The target is the molybdopterin synthase sulfur carrier subunit from Puniceicoccus, or possibly one domain of it: MNTVTILYFGLLKEEAGVTEETISTELTTVSALYHNRATEHEISFPENSLKFARNEVFCDQHERINHGDTVAFMPPMAGG

The starting binder is an antibody Fv: VH: EVQLVQSGPELKKPGASVKVSCKASGYTFTLGVMNWVRQAPGQGLEWMGWINKYTGEPTYADDFKGRFVFSLDTSVSTAYLQISSLKAEDTAVYYCERRQKTSNWGQGTLVTVSS VL: DIQVTQSPSSLSASVGDRVTITCITSTDIEIIINWYQQKPGKVPKLLISGTSHLQPGVPSRFSGSGSGTDFTLTISSLQPEDVATYYCLQTPKPPRTFGQGTKVEIK

A model of the two together, with the target as the first chain:
């Protein structure tokens, strides 16, 4: 059981309805964490359209998460 | 303000098809999913599934895999529920619903299937 | 699919009574329960999200709690305008499942 803080950036703030949340979870990867949160918040962005960071360092979706981590979900840049 | 406006009531015979529309306004249509919920007369709520408005990918509850099809027309900010080969037990009110910061429901569309 | 059993199916209580409605899920893994109110002839209204987060405009007499497989909606002091059918919805994992509903009446 790990306590993890999640930060939502850009349009993900609007989709999730929150900027930040802290959860306790048994999930162990950024990918699993994102799918769990996207399902709960009914977020439309597929994982492969996002960038991720763990403790302010960019990472890919396979990064393992640990107790006390802060994980950021960052949406695609607006095209234009 | 967010609004979901559904198409009007339908009276159909068994074996026909129906297409219910849900037109959205007041937010960026492609954000989130659109849920579909059924309520037969005097009965409880049933989650039918949702459609991801960004990807167009539907997810159906087991009882709704088959004759029920979700679709979108993003050019008019509208979600659709199509029911084919209508049966008497399809008689119900069908709701569209979105939940991001707030939960917003369409007004419901009564579909009546009667011989 | 996750099964949800809501109880009681109906109840009748006096104004001012404490009312408790329960949902039990078939699994304890990552379950979040939302609670909805549907008054006769009206569309459903979300009362509580995230198991315990009261929605804006919902009176503070409503509360949600629970963990594992057992979740409750509590009305601390029942009021006449609370006559409705209440539903829990299991989230986040699809397919999502509504409870069967609890009809609340004033006796």
């Amino acid at each position: 059981m790990n306590t993890v803080t999640i930060l939502y950036f850009g349009l993900l703030k609007e989709e999730a309805g929150v900027t930040e949340e802290t959860i306790s979870t048994e999930l162990t990867t950024v990918s699993a964490l994102y799918h769990n949160r996207a399902t709960e918040h009914e977020i439309s962005f597929p994982e492969n359209s996002l960038k991720f960071a763990r403790n302010e360092v960019f990472c890919d979706q396979h990064e393992r998460i640990n107790h006390g981590d802060t994980v950021a979900f960052m949406p695609p840049m607006a095209g234009g | 303000e967010v609004q979901l406006v559904q198409s009007g009531p339908e009276l159909k015979k068994p074996g026909a098809s129906v297409k219910v529309s849900c037109k959205a306004s007041g937010y960026t249509f492609t954000l989130g999913v659109m849920n579909w919920v059924r309520q037969a007369p005097g009965q409880g709520l049933e989650w039918m599934g949702w459609i991801n408005k960004y990807t167009g990918e539907p997810t159906y509850a087991d009882d709704f895999k088959g004759r029920f099809v979700f679709s979108l027309d993003t050019s008019v900010s509208t979600a659709y529920l199509q029911i084919s080969s209508l049966k008497a037990e399809d008689t119900a009110v069908y709701y569209c619903e979105r939940r991001q910061k707030t939960s917003n429901w369409g007004q419901g569309t009564l579909v009546t299937v009667s011989s | 699919d996750i099964q949800v059993t809501q109880s009681p199916s109906s109840l009748s209580a006096s104004v001012g009574d404490r009312v408790t409605i329960t949902c039990i899920t078939s699994t304890d893994i990552e379950i979040i329960i939302n609670w909805y109110q549907q008054k006769p002839g009206k569309v459903p209204k979300l009362l509580i999200s995230g198991t315990s987060h009261l929605q804006p405009g919902v009176p503070s007499r409503f509360s949600g709690s629970g963990s594992g497989t057992d979740f409750t909606l509590t009305i601390s002091s029942l009021q006449p305008e609370d006559v409705a059918t209440y539903y829990c919805l299991q989230t986040p994992k699809p397919p999502r499942t509504f409870g069967q509903g609890t009809k609340v009446e004033i006796k």

Binder residues are marked HC (heavy chain) or LC (light chain), and numbering runs sequentially along each chain. All structures and binding effects here are computed predictions, with no experimental measurement behind them.

The site is acidic. Target E42 sits among HC V33, N35, W50 and R99 and LC R96, with the like-charged HC E97 nearby. The HC loops also cover target E14 and E15 on a helix and target S44, F45 and P46 on a loop. The LC loops meet the target helix bearing N36, T39 and E40. Each variant is built on the best design so far, called the parent.

We begin with LC R96→S in CDR-L3. The arginine forms a salt bridge with target E42 and a hydrogen bond to the backbone of target T39. This variant is predicted to be a far weaker binder than the parent and is dropped. No reliable pose emerges, but serine presumably lacks the reach and charge for those bonds.

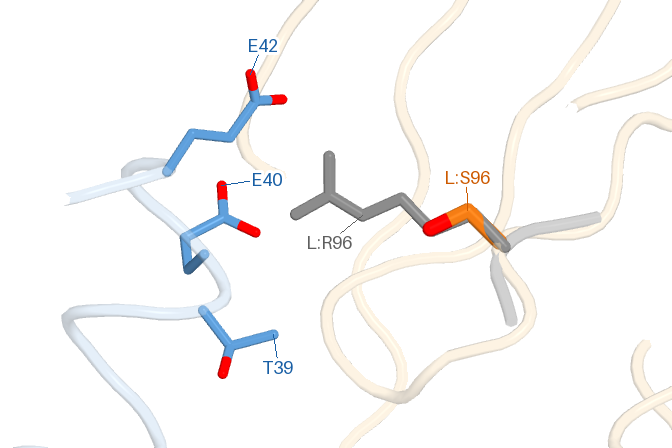
LC R96→S is overlaid on the parent's pose near target T39, E40 and E42, with the old side chain gray, the new one orange and target residues blue. These views use one predicted model apiece and draw its polar contacts as dashes; a bond that most other predictions lack is treated as absent in the text.

LC K93→A shortens a CDR-L3 lysine that only grazes target T39. In the modelled complex the substitution is about affinity-neutral, and the parent stays. Alanine grazes the same residue, and the loss of contacts from HC T30 and LC P94 appears to cost little.

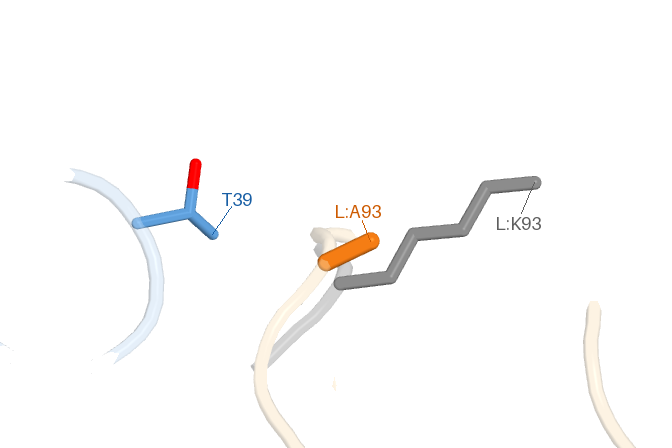
LC K93→A is shown beside target T39.

HC R99→K in CDR-H3 comes together with LC P94→V in CDR-L3. The arginine forms salt bridges with target E40 and E42, while the proline rests on target T39. Predicted affinity goes up, and this variant becomes the parent. Both new residues only brush the target, and three HC hydrogen bonds disappear elsewhere, but LC E30 gains bonds to target T25 and the backbone of target E26. Those may compensate, although neither substitution can be credited alone.

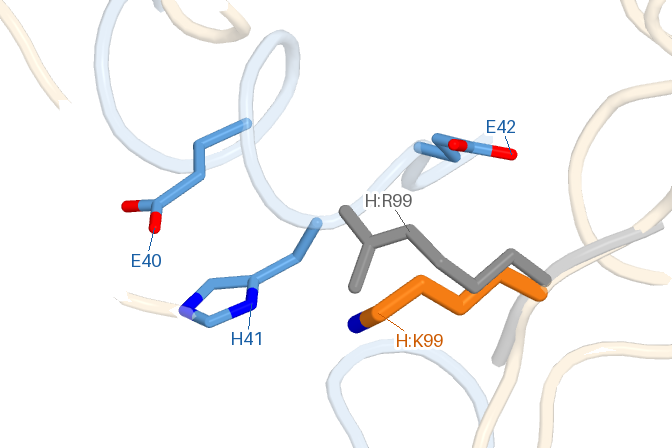
HC R99→K is shown with target E40, H41 and E42.

LC I29→K replaces a CDR-L1 residue with no lasting target contact. It is predicted to make the Fv a better binder and is carried forward. The lysine forms a salt bridge with target E26, and LC P92 settles against target T39 and E40. A positive charge probably suits this acidic edge of the site.

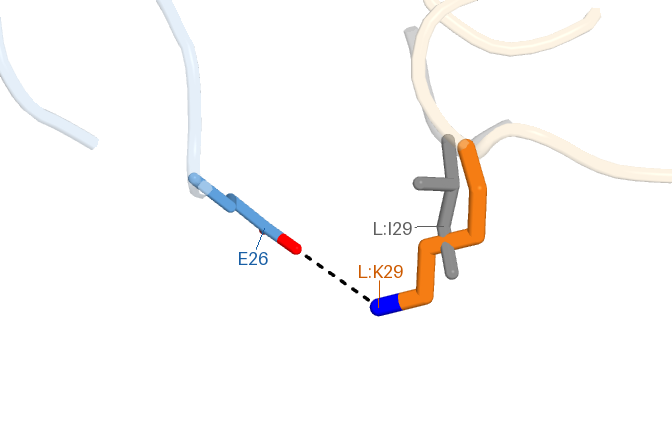
LC I29→K is shown beside target E26.

HC G32→L adds a side chain in CDR-H1, where the glycine backbone hydrogen-bonds to target E15 and S44. It would seem to leave computed affinity much lower, so glycine stays. Leucine presses against target E15 and E42, but its backbone loses the bond to target S44, and HC Q100 loses contact with target E15. Crowding is a plausible cause.

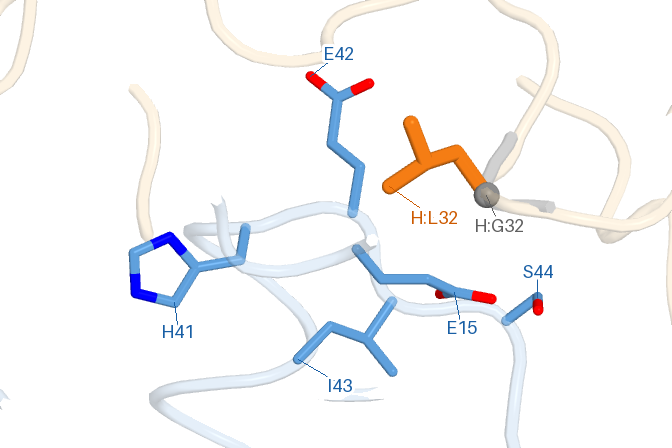
HC G32→L is shown among target E15, H41, E42, I43 and S44.

HC G32→R is paired with HC Y54→V, changing the same glycine and a CDR-H2 tyrosine that lies across target S44, F45 and P46. The variant is expected to bind far more weakly and is discarded. With no dependable pose, we cannot trace its contacts or divide the blame.

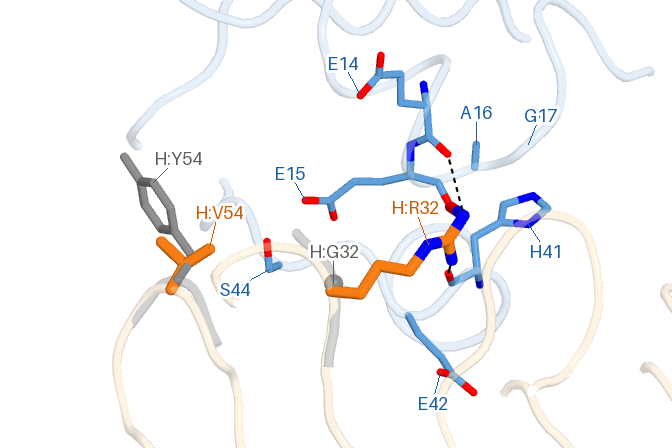
The variant with HC G32→R and HC Y54→V is shown near target E14, E15, H41, E42 and S44.

HC K99→T replaces a lysine that lightly touches target H41 and E42. The change is modelled as affinity-reducing, and lysine is retained. Threonine touches the same pair, HC Q100 gains hydrogen bonds to their backbones, and LC P92 loses its packing. Positive charge may help near this acidic surface even without a steady salt bridge.

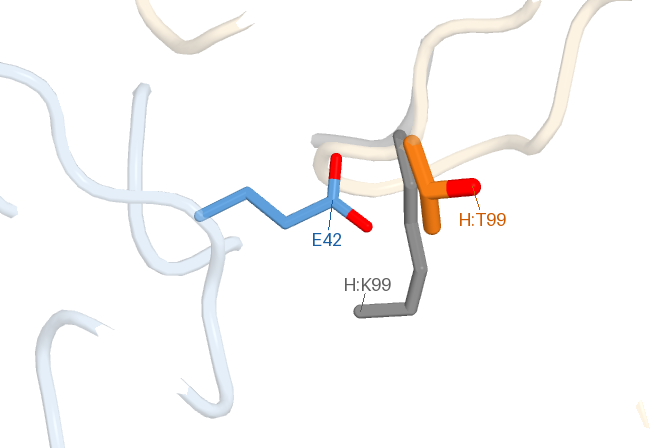
HC K99→T is shown beside target E42.

LC R96→S returns on the current parent, where the arginine pairs with target E42 and bonds to the backbones of target T39 and E40. Predicted affinity falls sharply, and the parent stands. Serine makes no stable contact. HC K99 picks up contacts with target E40 and E42, but apparently cannot replace a guanidinium group that holds several partners at once.

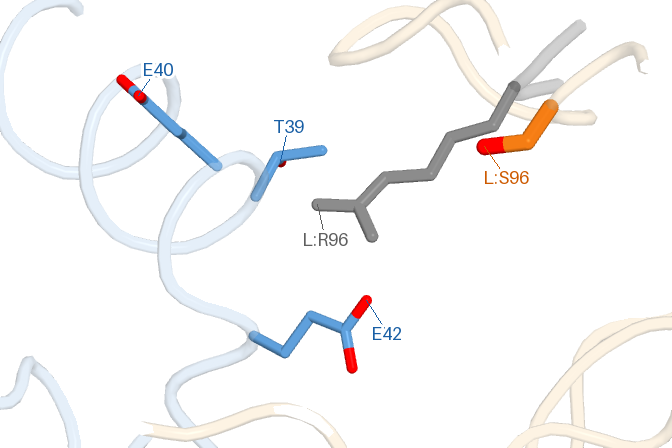
LC R96→S is shown with target T39, E40 and E42.

HC Y54→D puts a carboxylate in place of the ring covering target S44, F45 and P46. It is predicted to leave a much poorer binder and is not kept. Aspartate reaches only target S44, the pose shifts, and LC E30 parts from target L27. A short, charged group is probably ill suited to this largely nonpolar patch.

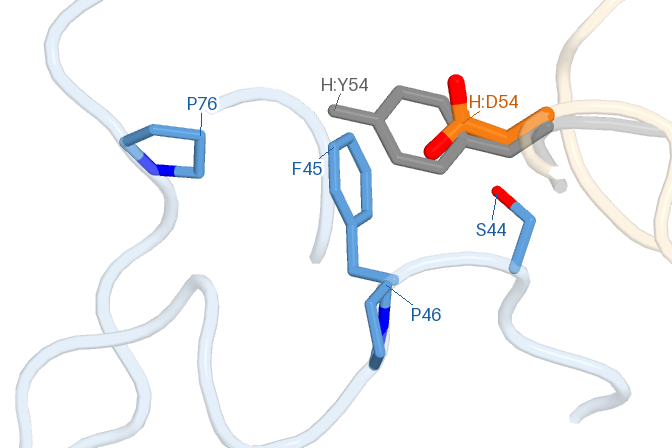
HC Y54→D is shown with target S44, F45, P46 and P76.

LC P92→S alters the CDR-L3 proline resting on target T39 and E40. Computed affinity comes out higher, making this variant the parent. Serine merely skims target T39, and LC E30 loses its contact with target L27, so the contacts do not explain the gain.

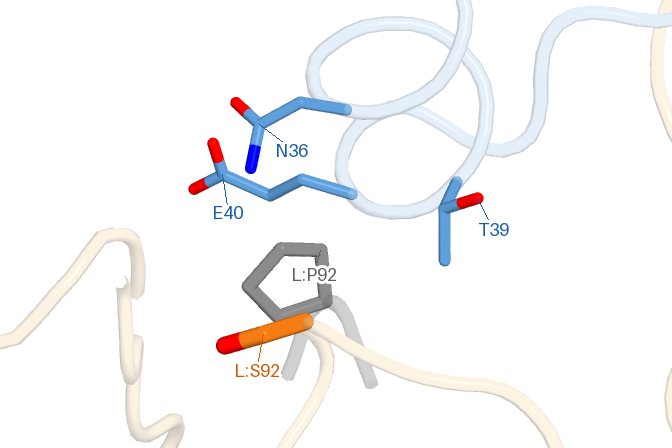
LC P92→S is shown with target N36, T39 and E40.

HC G32→S puts a small polar side chain on the glycine, whose backbone now bonds only to target E15. The variant is a weaker binder in the prediction and is set aside. Serine adds hydrogen bonds to target S44 and the backbone of target E42. These may not repay the cost of fitting even a small side chain here.

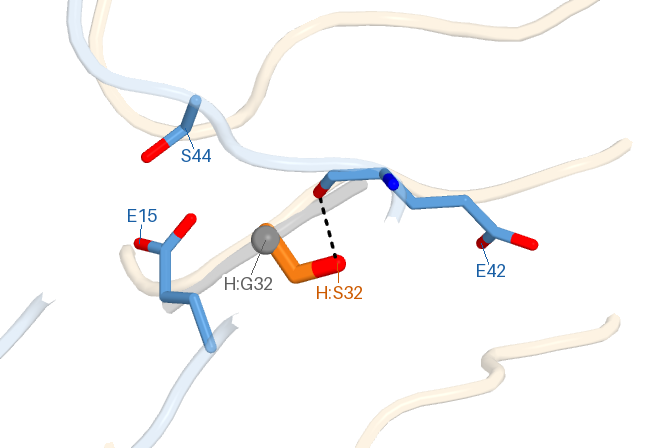
HC G32→S is shown with target E15, E42 and S44.

HC Y54→L exchanges the ring on target S44, F45 and P46 for a branched hydrocarbon. The substitution is computed to be roughly affinity-neutral, and tyrosine stays. Leucine still lies against target S44 and F45, suggesting that nonpolar coverage matters more than aromaticity.

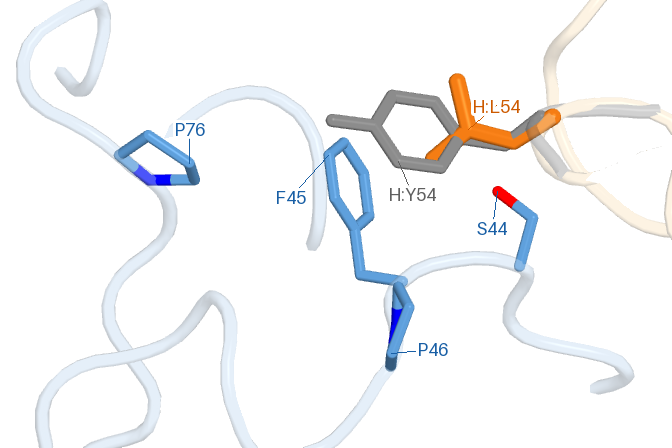
HC Y54→L is shown with target S44, F45, P46 and P76.

LC K93→E reverses the charge of the lysine grazing target T39. Predicted affinity is essentially flat, and the parent is unchanged. Glutamate makes the same glancing contact that alanine does, so this side chain probably contributes little.

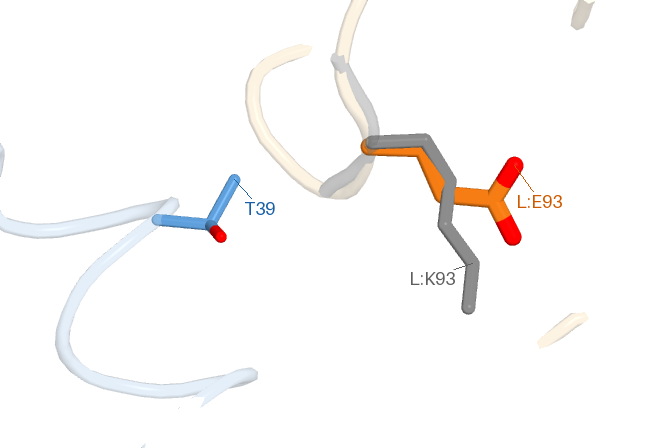
LC K93→E is shown beside target T39.

HC G32→N is combined with LC E30→G in CDR-L1. The HC glycine bonds to target E15, and the LC glutamate to target T25 and the backbone of target E26. The pair is predicted to give a far poorer binder and is dropped. Asparagine bonds to the target backbone at E15, H41 and E42, while HC Q100 loses target E15 and LC G30 only brushes target N36. Crowding, the lost glutamate bonds, or both could be responsible.

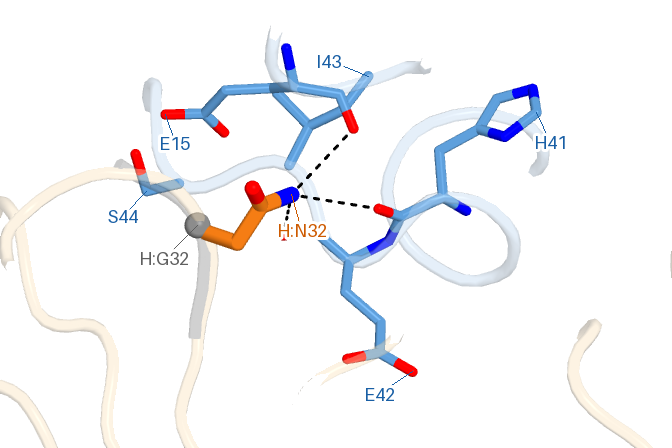
HC G32→N is shown among target E15, H41, E42, I43 and S44.

HC L31→Y enlarges the CDR-H1 residue lying against target E14 and E15. It appears to leave modelled affinity about where it was, and leucine remains. Tyrosine rests on target F45 instead, perhaps trading one contact for another of similar value.

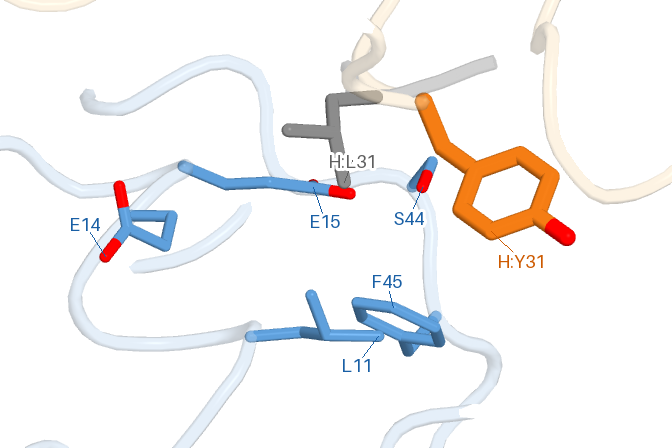
HC L31→Y is shown with target L11, E14, E15, S44 and F45.

HC N52→H replaces a CDR-H2 asparagine that sits against target S44 and hydrogen-bonds to its backbone. The variant is expected to be a weaker binder and is not adopted. Histidine keeps the contact but loses the bond, probably because its ring cannot match the amide's geometry.

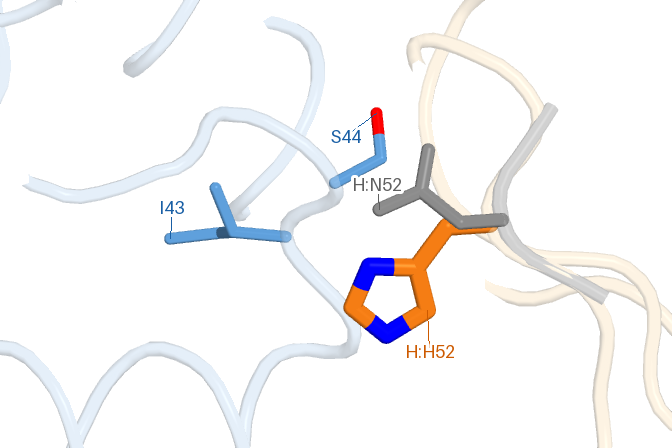
HC N52→H is shown with target I43 and S44.

HC G32→M gives a long, flexible side chain to the glycine bonded to target E15. This is a predicted affinity-reducing change, so glycine stays. Methionine keeps the backbone bond and leans on target E15 and E42, while HC Q100 again loses target E15. Since serine also does worse, the position may need glycine's backbone freedom as well as its small size.

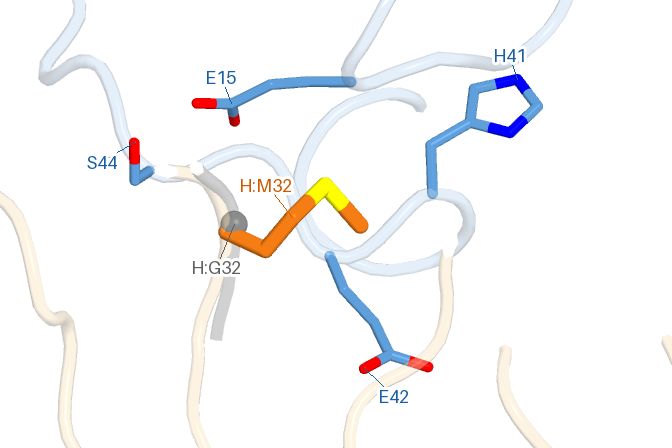
HC G32→M is shown among target E15, H41, E42 and S44.

The best design carries HC R99→K, LC I29→K, LC P92→S and LC P94→V. Its interface is modelled with confidence, and it is predicted to bind far better than the starting Fv.

Its sequence is: VH: EVQLVQSGPELKKPGASVKVSCKASGYTFTLGVMNWVRQAPGQGLEWMGWINKYTGEPTYADDFKGRFVFSLDTSVSTAYLQISSLKAEDTAVYYCERKQKTSNWGQGTLVTVSS VL: DIQVTQSPSSLSASVGDRVTITCITSTDKEIIINWYQQKPGKVPKLLISGTSHLQPGVPSRFSGSGSGTDFTLTISSLQPEDVATYYCLQTSKVPRTFGQGTKVEIK

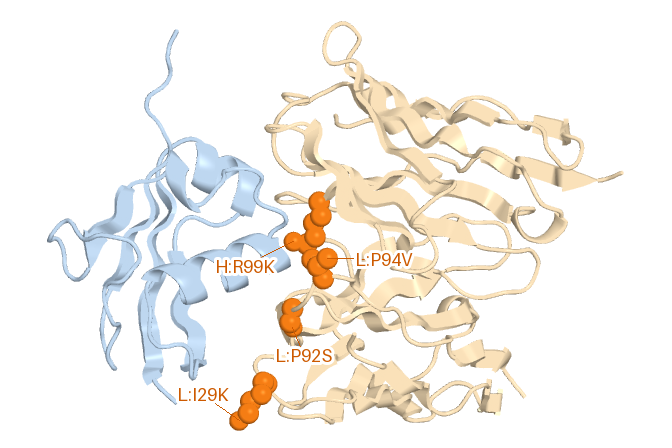
The final complex shows the target in pale blue and the binder in pale orange, with side chains that differ from the start as orange spheres.

Against this target, the predictions favor an arginine at LC 96, pairing with target E42 and bonding to the adjacent helix backbone. HC V33, N35 and W50 also surround target E42, though they are never varied. Along the target loop from S44 to P46, the preference is for asparagine at HC 52 and a sizeable hydrophobic side chain, tyrosine or leucine, at HC 54. Glycine outperforms everything tried at HC 32.

The predictions also favor lysine over threonine at HC 99, serine over proline at LC 92, and lysine at LC 29, although its salt bridge is not among the final design's steady contacts. LC E30 bonds to target T25 and E26 but is never tested alone, while LC 93 and HC 31 tolerate the substitutions tried. The changes to avoid are removing the LC 96 arginine, placing aspartate at HC 54, giving up the HC 52 hydrogen bond, and adding a side chain at HC 32, even one that makes new contacts.